# Mutating an antibody Fv against a Streptomyces ArsR family regulator

The surface covered by the antibody centered on a loop of the target, an ArsR family transcriptional regulator from Streptomyces. It extended onto the helices on either side of that loop and onto nearby strands.

Target sequence: MSARMEAATPAVRRAVRALFTEQPYRHLGTGEVLAYCQAHGATSCRLLVRQVLEALAASGLLERLGPDNGRVYRLIRAEDGR

Starting Fv: VH: QVQLKESGPGLVAPSQSLSITCTVSGFSLTNSVDNWVRQPPGKGLEWLGMIYSAGPTFYNSALKSRLSISKDNSKSQVFLKMNSLHTDDTARYYCARSDQSLLDYWGQGTTLTVSS VL: DIQMTQSPASLSASVGETVTITCRASGNVYKGLAWYQQKQGKSPQLLVYYADKLQDGVPSRFSGSGSGTQYSLKINSLQPEDFGSYYCQHHIGNFYTFGGGTKLEIK

Predicted structure:
């Protein structure tokens, strides 16, 4: 991971959290999230977006859904009691 | 109070382009996701596309090559453009706000007739 | 994209009856599904989101259920104001795909 990618990771994480907060019931793939991050000026790097999504899923903020080659993510909402 | 209102040409000839404007009030386009949906006479709803608050757009894949959504935050306007119109594009066109991913506020819609 | 098959296409029922409308998805939508009501000549209105959660202001006689590929909207004790068209919609991936609709008519 380049120093440029590591410096961008907090901004990308913030943008991805904002996207899922704005769209809490949508199921979004890496491409949708990347387009959002580009518009925010957070990143244009698909690999960084994927790494952030996987990290947020591992931490329990997002749920991974679908097959490995067609994966989507959604926000895990505490208010649902689940 | 949240309001959305569509305005468009009403009647357009085939092969030409459609432009419809959605004017919003009661909220800021910098804090909303806005959508276009159409309904042919007597038929069901068809989602056309959306624009996120920050500007990214996504479209119905069957129509993507003919669609463009844009907005002007300072004028509180969202725009739909559709090229290469067919008579099958005759429908009522709605703009709708997504709040928390849900289409919770809709305009009244504007009718487009595509006819020679 | 995931297609929605909504049934029945039309339904006739009396005030006080209970009706159920169904949607079947061509693939798993993971409860990423909403229900909308459209009264004659009006814009659609959100009723149910995330398969089983009622939008604020929707009467409790409406309920949604389902998972995977099979989802239902149930209306208990039908009222005169409930007739109109009903649509399911998923929002998995990049799309808000609507079902074909169900026209609910009161006998």

Residues marked VH or VL belong to the antibody and all others to the target; numbering is sequential along each chain. All structures and mutational effects were inferred from computed predictions of the interface, and none was measured. Each trial was compared with the baseline, the best design up to that point.

## 1. VL N94S

The mutation VL N94S was predicted to leave binding essentially unchanged, and the baseline stood. In CDR-L3, serine preserved both the packing against Glu32 and the hydrogen bond from the antibody backbone to Arg26, which needs no particular side chain. VL Tyr96 lost its hydrogen bond to Arg26 at no evident cost.

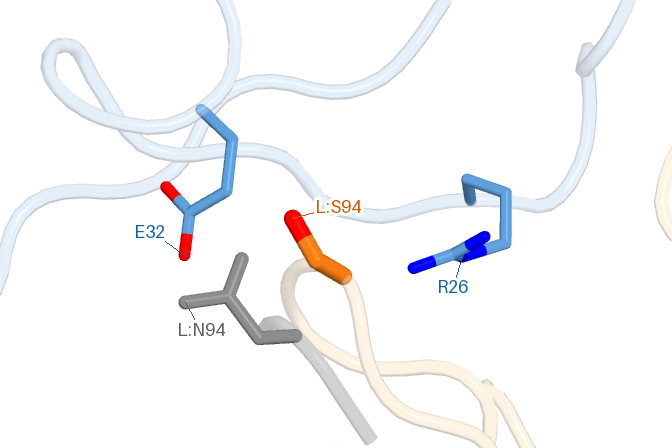
VL N94S beside Arg26 and Glu32, with the old side chain in gray, the new one in orange and target residues in blue. Each close-up shows one of several predicted models, with close polar atoms joined by dashes; some don't hold up in repeat predictions, and the text doesn't count them.

## 2. VL V29Q/Y96F

The pair VL V29Q/Y96F was computed to be highly unfavorable and was discarded. VL Val29, in CDR-L1, had only grazed His27, whereas VL Tyr96, in CDR-L3, had packed against Arg26 and hydrogen-bonded to it. The variant could not be placed reliably on the target. Phenylalanine lacks the bonding hydroxyl, but that bond had seemed dispensable in trial 1, and glutamine may instead have disturbed CDR-L1. Neither mutation was isolated.

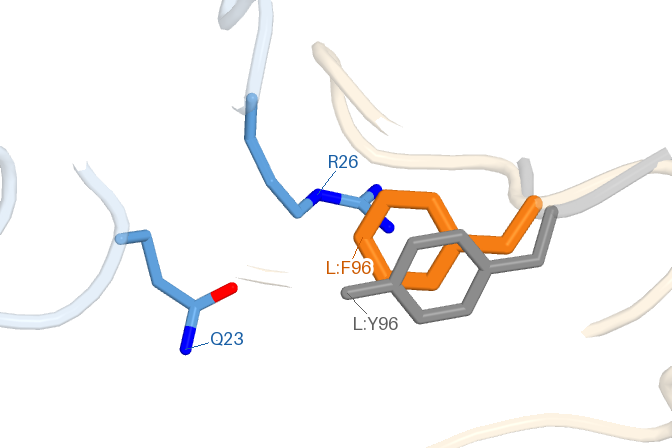
VL Y96F near Gln23 and Arg26, with the variant overlaid on the earlier design's pose.

## 3. VL H91Q

VL H91Q was predicted to diminish binding and was not kept. The CDR-L3 histidine had lain against Tyr25 and hydrogen-bonded to its backbone. Glutamine can form similar bonds, but its flexible side chain may have fitted this site poorly. With no dependable pose for the variant, the cause remained uncertain.

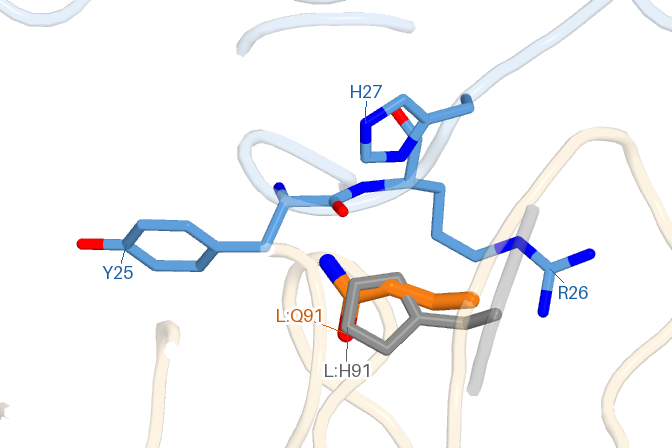
VL H91Q near Tyr25, Arg26 and His27, with the variant overlaid on the earlier design's pose.

## 4. VH S53T

Predicted binding was about the same with VH S53T, so serine stayed. Threonine retained the hydroxyl and the hydrogen bond from this CDR-H2 position to Glu22, adding packing and a bond through its own backbone. Elsewhere, VL Lys53 stopped packing against Asp80. Either small hydroxyl side chain appeared to suit the glutamate.

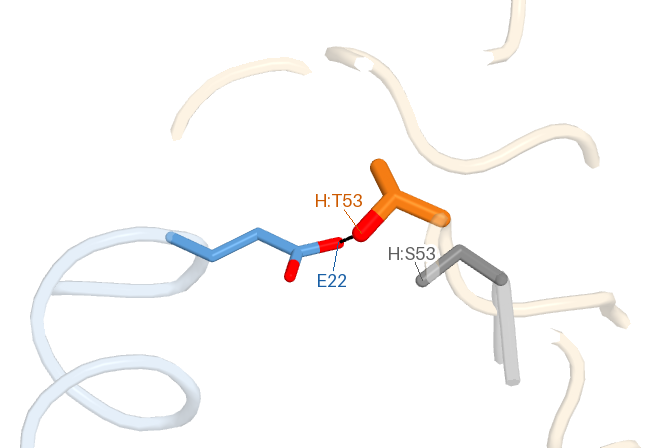
VH S53T beside Glu22.

## 5. VH Y52D

With VH Y52D, the Fv was predicted to bind far more weakly, and the mutation was rejected. The CDR-H2 tyrosine had rested against Leu19, Gln23 and Tyr36. No trustworthy pose emerged for the variant, but a short, charged aspartate would probably leave this partly hydrophobic patch unfilled and could be repelled by nearby Glu22.

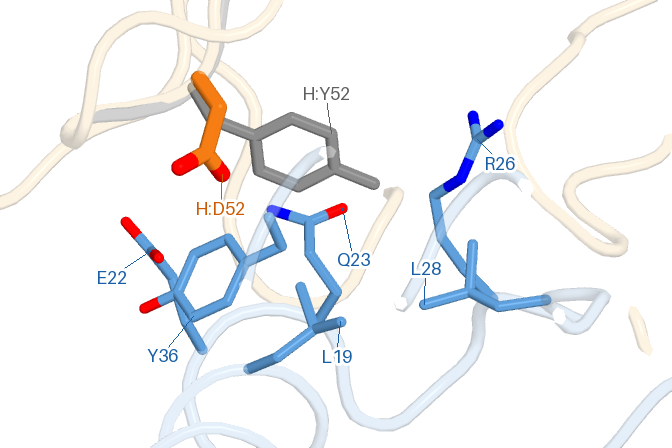
VH Y52D near Leu19, Glu22, Gln23 and Tyr36, with the variant overlaid on the earlier design's pose.

## 6. VH Q100K

VH Q100K was predicted to boost binding greatly and entered the baseline. In CDR-H3, glutamine had packed against Pro24 alone, while lysine reached Tyr25 as well. VL Tyr50 gained contact with His27, although packing was lost between VL Lys53 and Asp80 and between VL Asn94 and Glu32.

Lysine's long aliphatic stem plausibly suited the proline and tyrosine rings. Its charge may also have complemented nearby Glu22, but no salt bridge appeared, and the contacts only partly explained so large a gain.

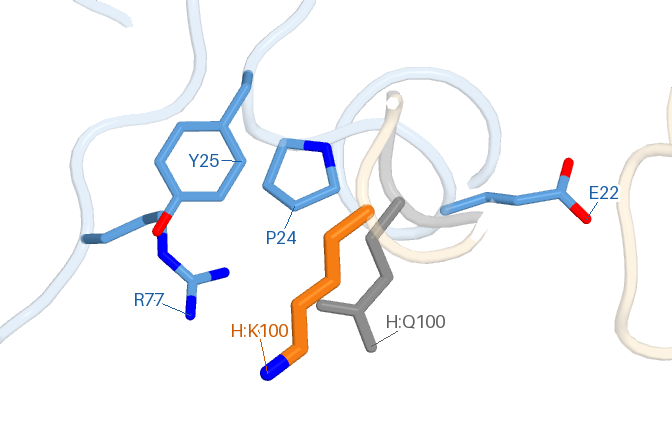
VH Q100K among Glu22, Pro24, Tyr25 and Arg77.

## 7. VH S101T/VL H91S

The combination VH S101T/VL H91S was computed to be favorable, and both mutations were carried forward. In CDR-H3, VH Ser101 had hydrogen-bonded to the backbone of Gln23, Tyr25 and Arg26 and packed against Tyr25. Threonine kept the bonds to Gln23 and Tyr25 and packed against all three residues. VL Ser91 gave up the histidine's bond and packing with Tyr25, only brushing the loop, and VH Lys100 also lost contact with Tyr25.

The smaller VL side chain may have made room for threonine's methyl group, a benefit that the bulkier glutamine of trial 3 would be less able to offer. Neither mutation could be credited alone.

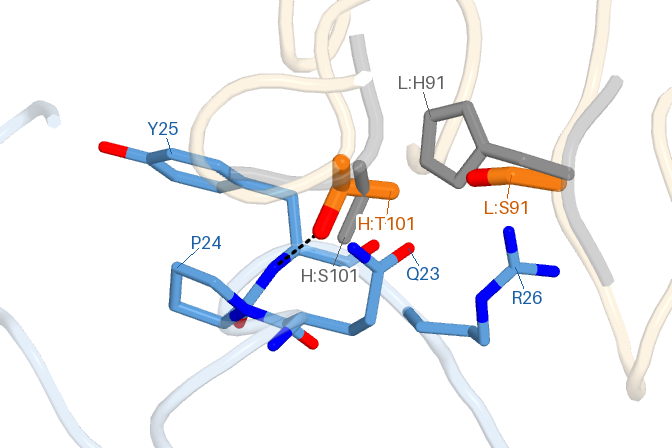
VH S101T/VL H91S beside Gln23, Pro24, Tyr25 and Arg26.

## 8. VL N94S

Applied to the updated baseline, VL N94S was predicted to diminish binding sharply and was dropped. VL Asn94 now hydrogen-bonded to the backbone of Glu32, whereas serine merely packed against that residue. Contacts also rearranged across CDR-H2, where VH Tyr52 left Gln23 and bonded to Arg26, and VH Phe58 exchanged Tyr36 for Glu32. Asparagine's extra reach had apparently acquired a role that it lacked in trial 1.

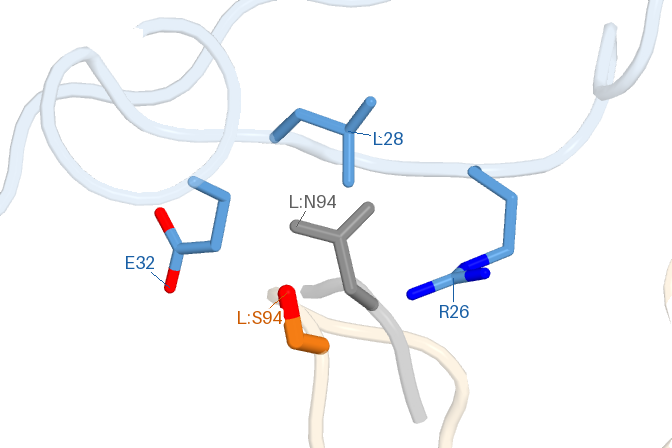
VL N94S near Arg26, Leu28 and Glu32.

## 9. VH S98E

A large loss of binding was predicted for VH S98E, which was set aside. The CDR-H3 serine had hydrogen-bonded to Gln23, and glutamate formed a salt bridge with Arg26 instead. VH Thr101 lost its bond and packing with Gln23, and VL Tyr30 its backbone bond to His27. The larger, charged side chain seemed to disrupt more along the loop than its ion pair repaid.

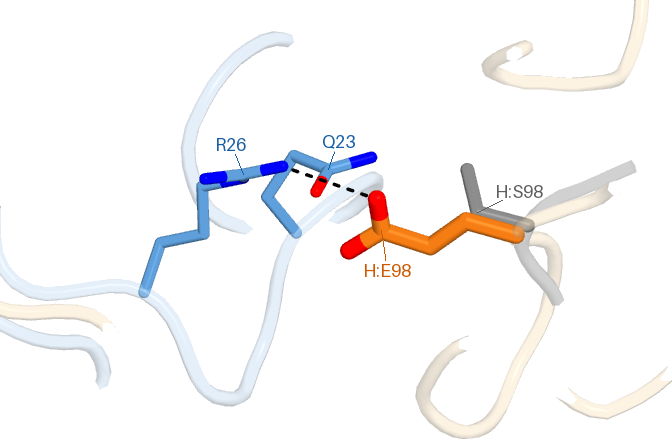
VH S98E beside Gln23 and Arg26.

## 10. VH P56V/S98E

The VH P56V/S98E variant was predicted to bind much more weakly than the baseline and was not adopted. In CDR-H2, proline had covered Tyr36, Ala39 and His40, but valine missed Ala39. VH Glu98 again traded the Gln23 bond for a salt bridge with Arg26. The Fv shifted, separating VH Val33 from Glu22 and VH Met50 from Arg26. Because VH S98E had been strongly unfavorable alone, valine's contribution was unclear.

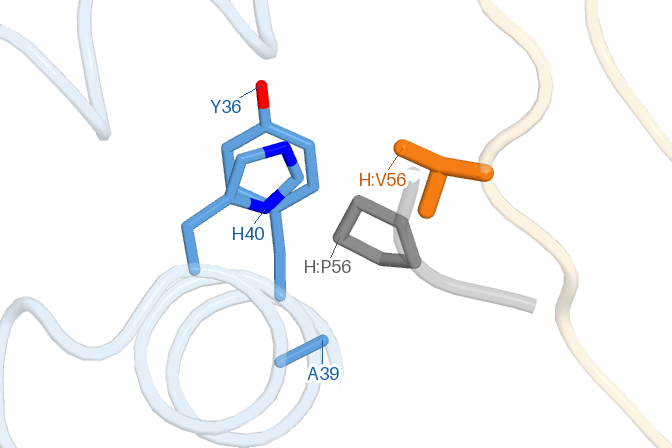
VH P56V beside Tyr36, Ala39 and His40.

## 11. VH S53P

VH S53P was computed to be strongly unfavorable, leaving the baseline in place. Proline packed against Glu22 but, lacking both a hydroxyl and a backbone NH, could not donate a hydrogen bond to it. VH Lys100 lost Pro24 and VH Thr101 its bond to Gln23, despite gains in VL that included a salt bridge from VL Lys53 to Asp80. Together with trial 4, this suggested a need for a donor here, although proline may also have strained CDR-H2.

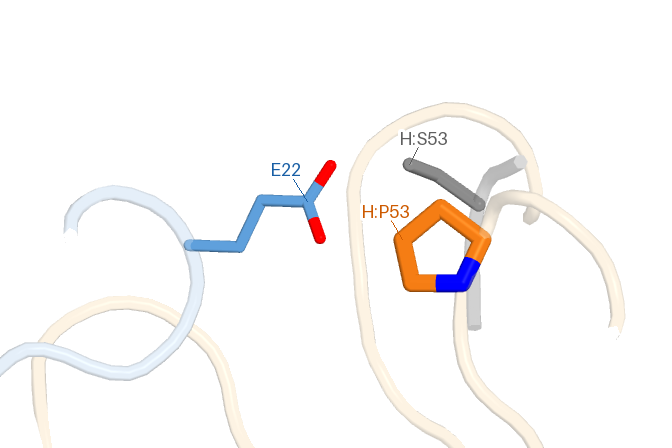
VH S53P beside Glu22.

## 12. VH Y52W/S53P

Combining VH Y52W/S53P was predicted to diminish binding severely, and neither mutation was retained. Tryptophan kept the tyrosine's contacts with Leu19 and Tyr36 but exchanged Gln23 for Leu28 and Glu32. Proline lost the Glu22 bond and made no stable contact. The antibody settled differently, with VH Pro56 leaving Tyr36 and touching Ala35. The larger ring did not rescue the proline, though its own effect remained unknown.

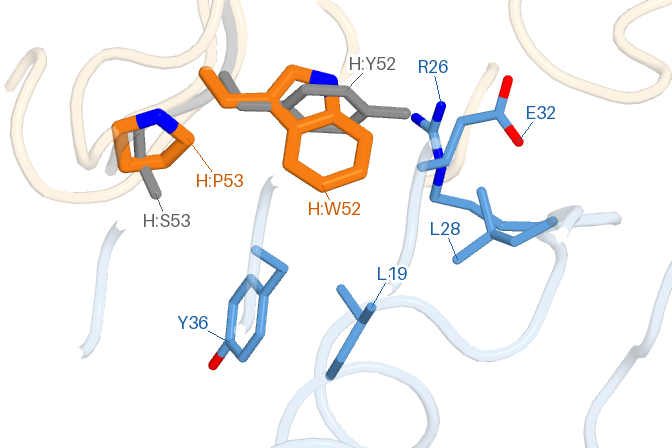
VH Y52W/S53P near Leu19, Leu28, Glu32 and Tyr36, with the earlier antibody overlaid on the new pose.

## 13. VH A54Y/S98H

Much weaker binding was predicted for VH A54Y/S98H, and the baseline was kept. In CDR-H2, alanine had scarcely reached Tyr36 and His40, whereas tyrosine packed against both and against Ala35 and Ala39. VH His98 lay against Arg26 without serine's bond to Gln23. The pose moved, and VH Val33, VH Met50 and VH Tyr52 lost Glu22, Arg26 and Leu19, respectively. Added bulk at either site may have displaced the antibody.

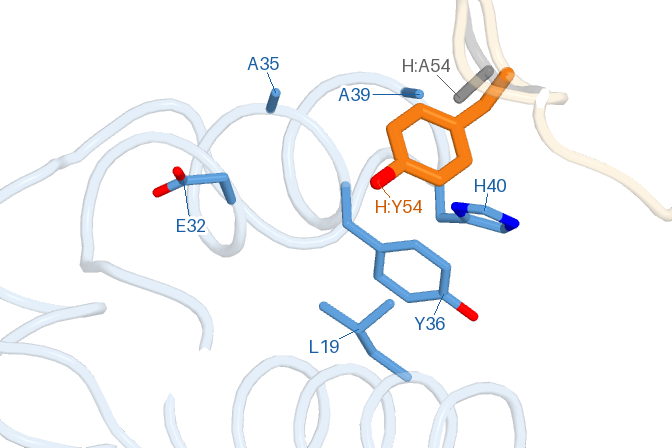
VH A54Y near Ala35, Tyr36, Ala39 and His40, with the earlier antibody overlaid on the new pose.

## 14. VH P56L

The single mutation VH P56L was computed to be very unfavorable and was rejected. Leucine touched only Ala35, abandoning proline's contacts with Tyr36, Ala39 and His40. VH Phe58 also lost Tyr36, and CDR-H3 lost its packing with Pro24 and the bond from VH Thr101 to Gln23. Proline's compact, rigid ring probably matched this helical face in a way that hydrophobicity alone could not.

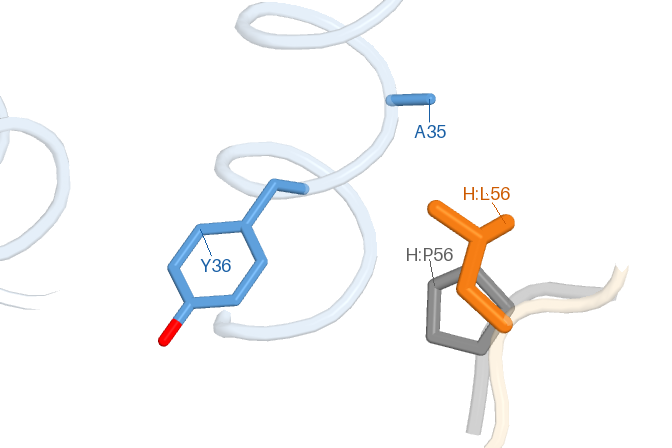
VH P56L near Ala35 and Tyr36, with the earlier antibody overlaid on the new pose.

## 15. VH V33A

VH V33A was computed to be roughly neutral and was not carried forward. The CDR-H1 valine had packed against Glu22, while alanine made only glancing contact with Glu22 and Gln23. VH Met50 lost Arg26 and VL Tyr96 its bond to Gln23, but new hydrogen bonds from VH Tyr52 to Arg26, VH Ser53 to Glu22 and VH Thr101 to Gln23 may have compensated.

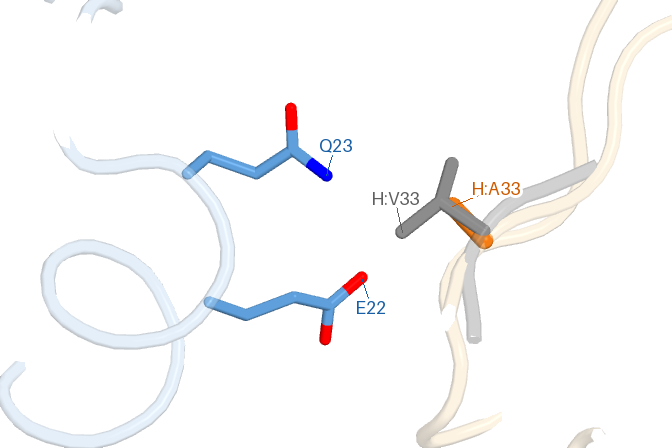
VH V33A beside Glu22 and Gln23.

## The best design and what the target favored

The best design was that of trial 7, carrying VH Q100K/S101T and VL H91S. It had a confidently modelled interface and was predicted to bind far more tightly than the starting Fv.

Final Fv: VH: QVQLKESGPGLVAPSQSLSITCTVSGFSLTNSVDNWVRQPPGKGLEWLGMIYSAGPTFYNSALKSRLSISKDNSKSQVFLKMNSLHTDDTARYYCARSDKTLLDYWGQGTTLTVSS VL: DIQMTQSPASLSASVGETVTITCRASGNVYKGLAWYQQKQGKSPQLLVYYADKLQDGVPSRFSGSGSGTQYSLKINSLQPEDFGSYYCQHSIGNFYTFGGGTKLEIK

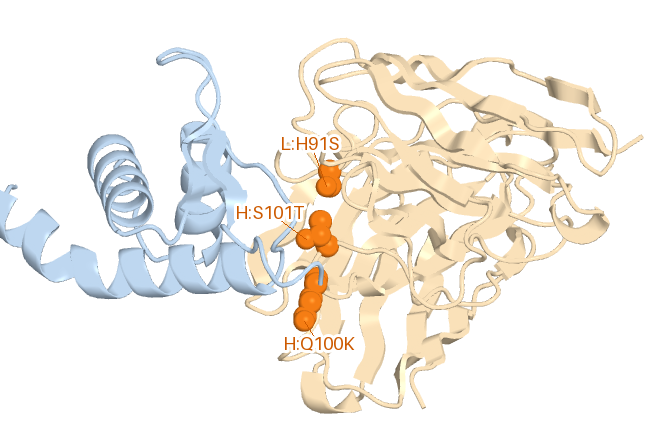
The final complex, with the target in pale blue, the antibody in pale orange and side chains differing from the start as orange spheres.

Along the loop from Gln23 to His27, the predictions favored small hydroxyl side chains: VH Ser98 bonding to Gln23, and VH Thr101, paired with VL Ser91, bonding to the target backbone. They also favored lysine at VH 100 against Pro24. VL Tyr30, Tyr49, Tyr50 and Tyr96 supplied aromatic packing around Tyr25, Arg26 and His27, although none was tested alone.

On the helices, the predictions favored an aromatic ring at VH 52 over Leu19 and Tyr36, serine or threonine at VH 53 for Glu22, and proline at VH 56 against Tyr36, Ala39 and His40. Asparagine was preferred at VL 94 once it bonded to the Glu32 backbone, while VH 33 tolerated alanine.

The changes to avoid, by these predictions, were aspartate at VH 52, proline at VH 53, leucine at VH 56, glutamine at VL 91 and larger side chains at VH 98. A new salt bridge or broader local packing was no advantage when the existing contacts with the loop and helices were lost.